# Nanobody side chains against a Fremauxvirus structural protein

The nanobody covered a largely helical surface of a Fremauxvirus structural protein, including a proline-rich loop and a mix of nonpolar and charged side chains.

Target: MAEDTTKILDEVKSGIGFSSTISENDVSFDGDLIPIIDGCLGELYQKGVGTPYPNRLMKNKRLTWDTFFGSDETHDRSDAILYVITKTKILFDPPLPATMNAMIEASREALWRAGVEFDIL

Starting nanobody: EVQLVESGGGLVQPGGSLRLSCAASGRTSNVIDMGWFRQAPGKGRELVASIAVGSGRTYYPDSVEGRFTISRDNAKRMVYLQMNSLRAEDTAVYYCAALELSSDFELKVYWGQGTQVTVSS

Here is the predicted structure of the unmutated complex.
Amino acid sequence: MAEDTTKILDEVKSGIGFSSTISENDVSFDGDLIPIIDGCLGELYQKGVGTPYPNRLMKNKRLTWDTFFGSDETHDRSDAILYVITKTKILFDPPLPATMNAMIEASREALWRAGVEFDIL
Amino acid sequence: EVQLVESGGGLVQPGGSLRLSCAASGRTSNVIDMGWFRQAPGKGRELVASIAVGSGRTYYPDSVEGRFTISRDNAKRMVYLQMNSLRAEDTAVYYCAALELSSDFELKVYWGQGTQVTVSS
């Protein structure tokens, strides 16, 4: 991926729908979102993706994807990012039951694919 | 596990109001959605209101839209259903429900014992 200075919190907010219905300057949900996203980042790290504490939103609300992934520019980040966005959406603002299982499976598959991608020597 | 206890049901005249309460206890950290269902005699259980734990987004079917309001008190782990402009058709047993998503991506629904609401003149 080209240089990615995008803040994780901003991209996740956009991915779960804030930009279409809620101002991006609205920080009222940050206290709820940060623990969820940090949990997702921790899970990625346990799968070998990204970096350990303290590269977490709890310590740096302005954390970027580049900082989380570290110097590793050789791997495709798209499945890891998809996992974080979809899991956060499910936990923060779950879809109706008809859509729920499909989104859960998409997020589960993204986490698995991210782990495989970053396990390549 | 989650335990749910409803209260506030009773007998009310058409056009009247009731407020149902649901107290949640136990391991609630993985609960993502809470709601109220109802079951009239000889009918299936139907959703009447839900609220996302994170975002606070609510959902109502057309049959109660504008008359029922779900709300949540995070500090007290309480969920409420305000029912206004009640009709005979609203007569049912009302159940509180909680939707849990485990870290293993498994969904589970917890139910309360139910509280009777009767609307008759």

Numbering is sequential along each chain, not an antibody scheme. All structures and outcomes here came from prediction, and none was measured. Each mutant was built on, and compared with, the best design so far, called the template.

## 1. A52->S

The binder's A52, in CDR2, lay against target P94. Replacing it with serine brought a large predicted loss, with no reliable pose. A hydroxyl probably suited this close, nonpolar contact poorly.

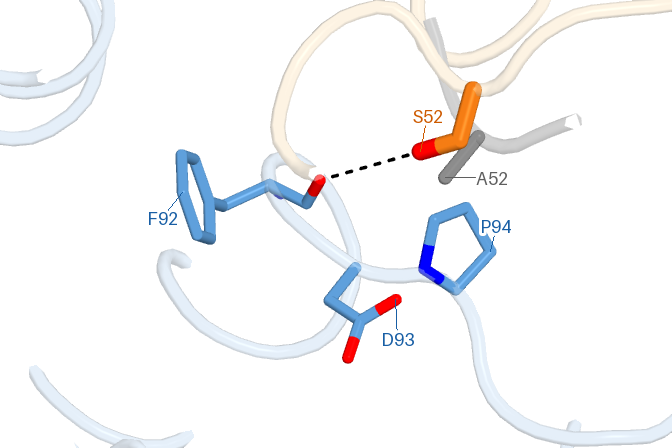
A52->S near target F92, D93 and P94, with the old side chain gray, the new one orange and target residues blue. The close-ups each come from a single predicted structure, whose polar contacts are dashed; the text follows the consensus of the predictions, so the two can differ.

## 2. I32->A

In CDR1, the binder's I32 rested on target L91 and P94. Alanine here was computed to be unfavorable, and the nanobody could not be placed with confidence. A methyl group was presumably too short to bridge both residues.

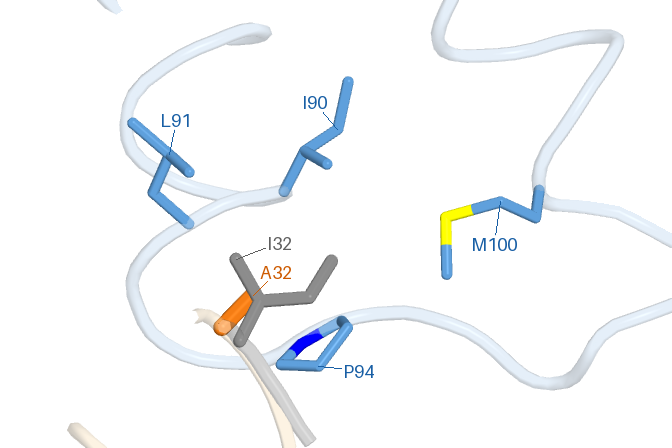
I32->A beside target I90, L91, P94 and M100.

## 3. D104->Q

The binder's D104, in CDR3, only grazed target R108. With glutamine, the modelled interface deteriorated and the pose became uncertain. So faint a contact explains little, though the negative charge may have complemented R108.

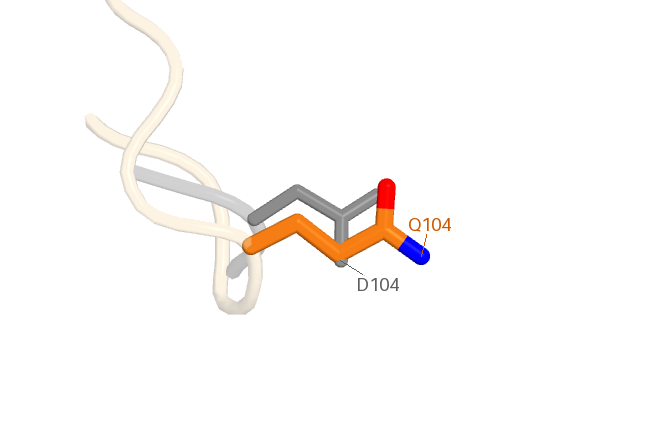
D104->Q, with no target residue close enough to be drawn.

## 4. R57->K

The binder's R57, in CDR2, formed a salt bridge with target D93, near the like charge of target K89. Lysine gave a predicted loss and no dependable pose. Charge alone was apparently insufficient, perhaps because arginine reaches farther and offers more hydrogen bonds.

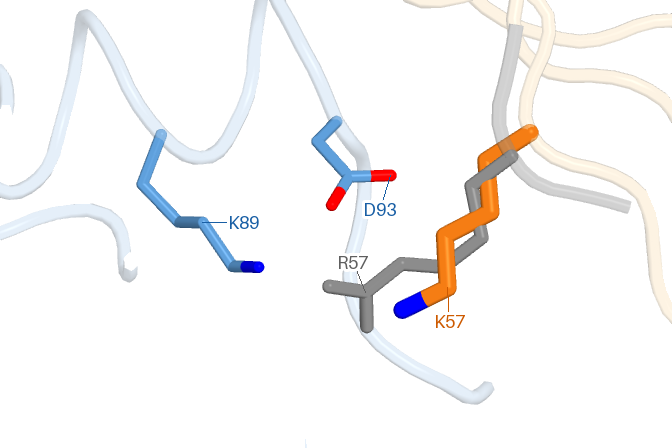
R57->K near target K89 and D93.

## 5. R57->A

Alanine replaced the same arginine, the partner of target D93. The predicted loss was large, and the placement unresolved. Forfeiting the salt bridge and packing likely outweighed any relief from repulsion by target K89.

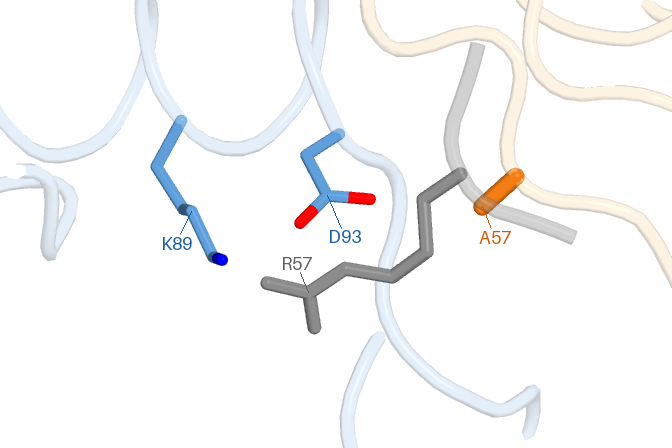
R57->A near target K89 and D93.

## 6. G54->E and D104->L

The binder's G54, in CDR2, skimmed target F29, D32 and F92, while its D104 brushed target R108. Together, the replacements were computed to be strongly unfavorable, leaving no trustworthy pose. Glutamate may have repelled target D32, but the loss of the binder's D104 could also have been responsible.

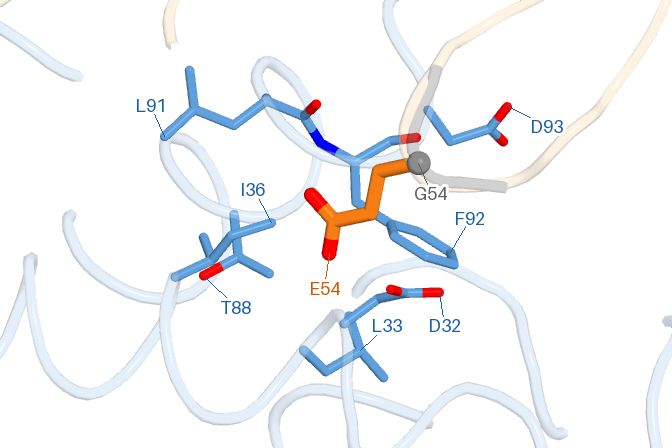
G54->E, laid onto the earlier design's pose, near target D32, L91, F92 and D93.

## 7. G54->I and Y59->F

Isoleucine replaced the binder's scarcely engaged G54, and phenylalanine its Y59, a CDR2 residue lying on target L96. The modelled interface held level, so the template stayed. I54 reached target D32 and F92, and F59 kept the L96 contact. Either both replacements were neutral or their effects cancelled.

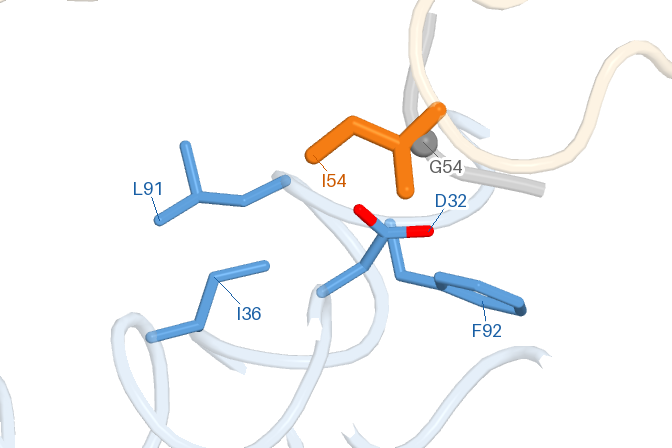
G54->I near target D32, I36, L91 and F92.

## 8. G54->I

The binder's G54, at the fringe of target F29, D32 and F92, now became isoleucine with no other change. A predicted gain made this mutant the template. I54 again packed against target D32 and F92, probably filling space that glycine left empty. By inference, Y59->F had offset this benefit, although the contacts did not show why.

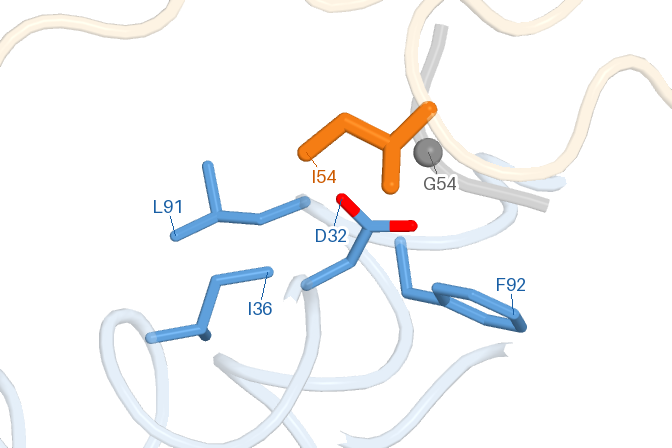
G54->I beside target D32, I36, L91 and F92.

## 9. L101->F

The binder's L101, in CDR3, touched target I90 and I104. With phenylalanine, the modelled interface improved, and the replacement was carried forward. The ring added target K87 and L91, plausibly covering this nonpolar patch more fully. The binder's F105 traded target K87 for L111, and its R57 gained a hydrogen bond to the backbone of target P94.

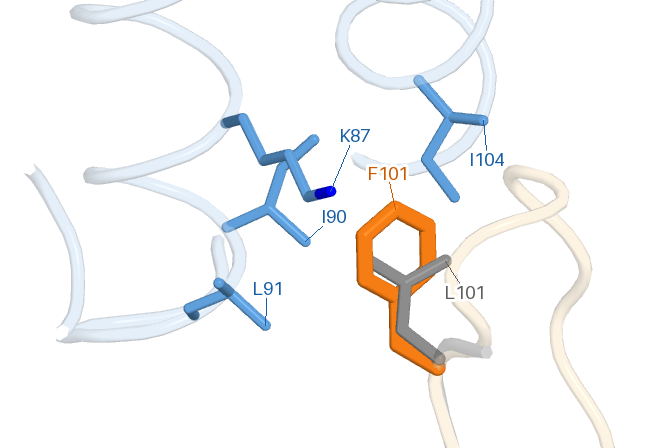
L101->F among target K87, I90, L91 and I104.

## 10. I32->A

The binder's I32, still on target L91 and P94, was shortened to alanine in the updated template. The result was a large predicted loss without a settled pose. The bulkier residues at binder positions 54 and 101 apparently could not make up for it.

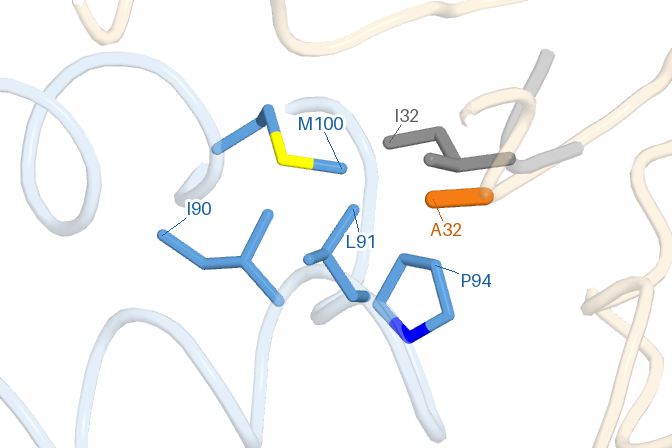
I32->A near target I90, L91, P94 and M100.

## 11. D33->L, I54->L and F105->W

The binder's D33, in CDR1, touched target P94, and its I54 touched target D32 and F92. Its F105, in CDR3, lay among target Y83, I104, S107, R108 and L111, with a backbone hydrogen bond to R108. The three replacements were computed to be favorable together and entered the template.

L33 added target P97, L54 retained only F92, and W105 exchanged L111 for K87 while keeping the hydrogen bond. Leucine plausibly suited the prolines better than aspartate, but this mutant could not apportion credit.

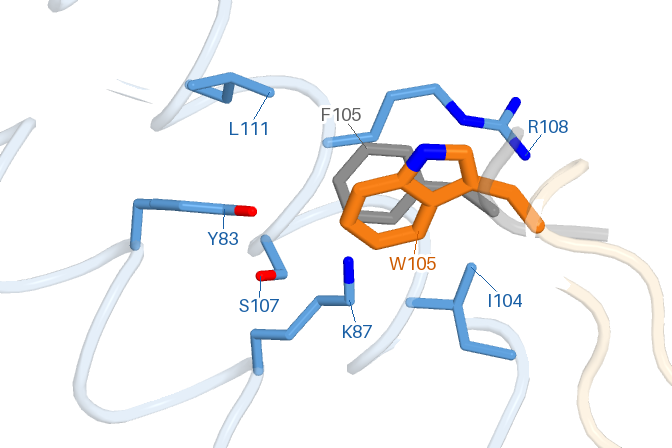
F105->W among target Y83, K87, I104, S107, R108 and L111.

## 12. W105->F

The binder's W105, against target Y83, K87, I104, S107 and R108, reverted to phenylalanine. The prediction was essentially unchanged, and the template kept tryptophan. F105 regained target L111 and released K87. Either ring seemed adequate, suggesting that the preceding gain arose from binder position 33, 54 or both.

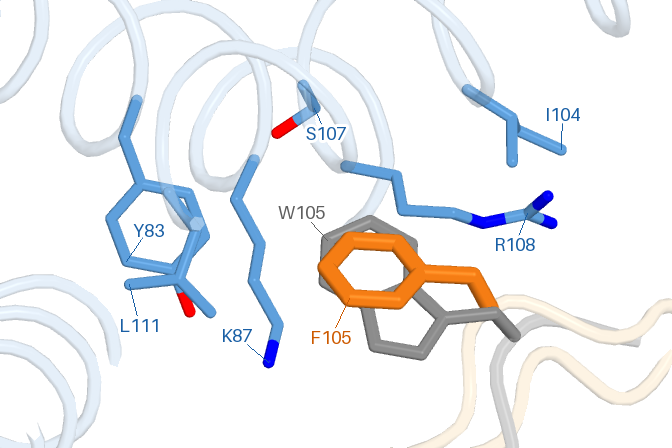
W105->F among target Y83, K87, I104, S107, R108 and L111.

## 13. L99->F and V109->E

In CDR3, the binder's L99 just reached target P97 and M100, while its V109 had no stable target contact. The pair of replacements yielded a predicted gain and was adopted. F99 settled on target P97, while E109 remained unengaged. The binder's I32 picked up target I90, and its W105 lost target I104. An aromatic ring against proline was a plausible cause, though neither replacement was tested alone.

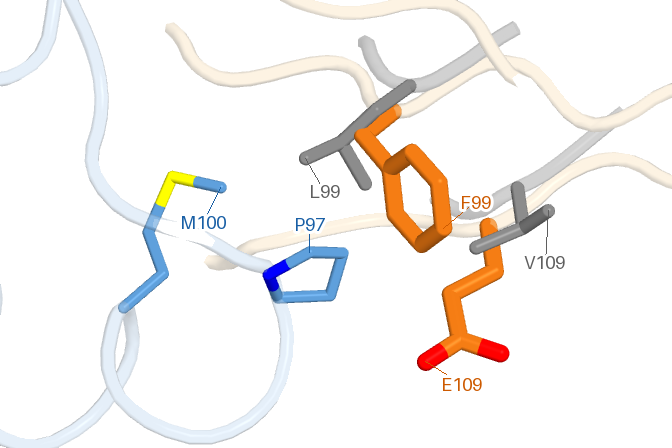
L99->F and V109->E, with target P97 and M100.

## 14. S55->D and F101->Y

The binder's S55, in CDR2, hydrogen-bonded to target D93 and, backbone to backbone, to target F92. Its F101 covered target I90, L91 and I104. The modelled interface deteriorated with both replaced.

D55 touched target F29 but lost both hydrogen bonds and put a negative charge beside target D93, a likely penalty. Y101 kept the same neighbors, though its hydroxyl may also have carried a cost. The binder's W105 shifted from target K87 and S107 to I104 and L111.

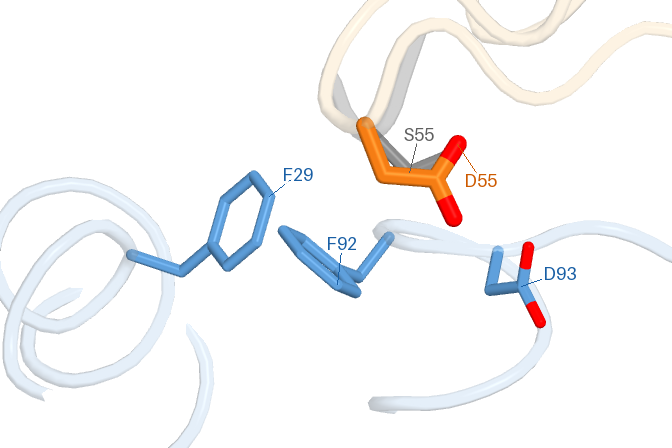
S55->D near target F29, F92 and D93.

## 15. L107->V

The binder's L107, in CDR3, contacted target M100 and I104. Valine was computed to be about neutral, and leucine stayed. V107 retained only M100, but the binder's L33 and W105 picked up target M100 and I104, respectively, perhaps compensating.

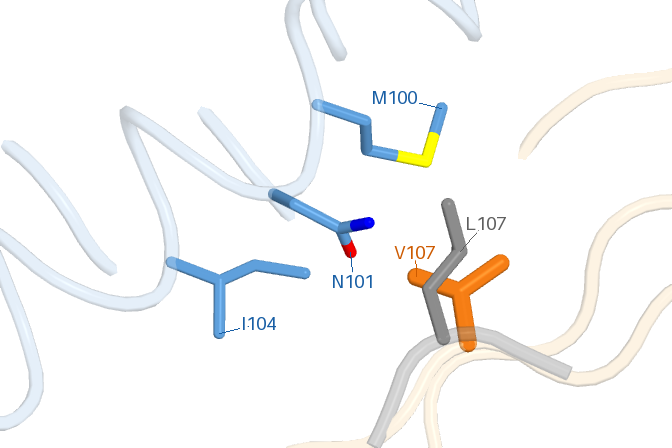
L107->V near target M100, N101 and I104.

## 16. L54->W and F101->Y

The binder's L54 rested on target F92, and its F101 on target I90, L91 and I104. This combination produced a predicted loss and was not kept. W54 added target D32 and Y101 added target K87, while the binder's W105 swapped K87 for L111. These contacts did not explain the loss. Tyrosine at 101 had now appeared in two unfavorable mutants, hinting that its hydroxyl suited the nonpolar patch poorly, but tryptophan could have been too bulky.

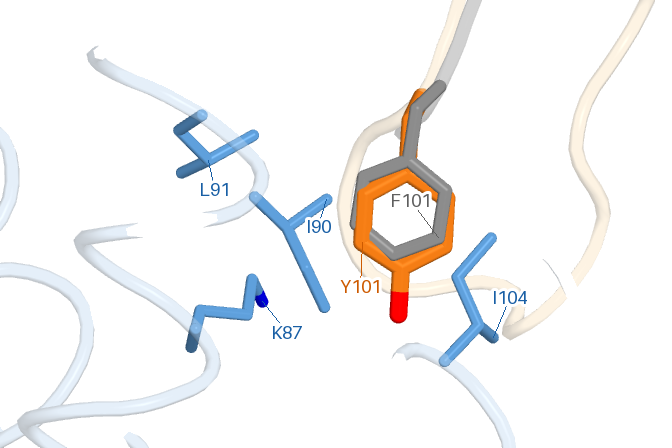
F101->Y among target K87, I90, L91 and I104.

## What the target wants

The best design was mutant 13, which carried D33->L, G54->L, L99->F, L101->F, F105->W and V109->E. Its predicted interface was confident and far better than the starting one.

Final nanobody: EVQLVESGGGLVQPGGSLRLSCAASGRTSNVILMGWFRQAPGKGRELVASIAVLSGRTYYPDSVEGRFTISRDNAKRMVYLQMNSLRAEDTAVYYCAAFEFSSDWELKEYWGQGTQVTVSS

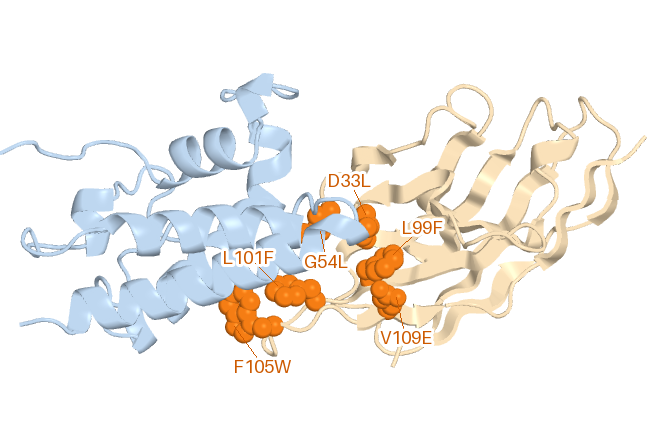
The final complex, with the target pale blue, the binder pale orange and side chains that differ from the start as orange spheres.

The predictions favored nonpolar coverage of target I90, L91, P94 and I104, chiefly by the binder's I32 and F101, with little A52 against P94. Isoleucine at binder position 54 suited target F92, and leucine also served. The binder's L33 and F99 covered target P97, although both arrived alongside other replacements. Binder position 105 accepted phenylalanine or tryptophan, and 107 leucine or valine.

At target D93, the predictions favored the binder's R57 for its salt bridge and probably S55 for its hydrogen bonds. They also supported keeping the binder's D104 and, by inference, Y59.

In the binder, they argued against alanine at 32, serine at 52, lysine or alanine at 57 and glutamine at 104. Acidic residues at 54 or 55, tryptophan at 54, tyrosine at 101 and leucine at 104 remained suspect, having appeared only in unfavorable combinations.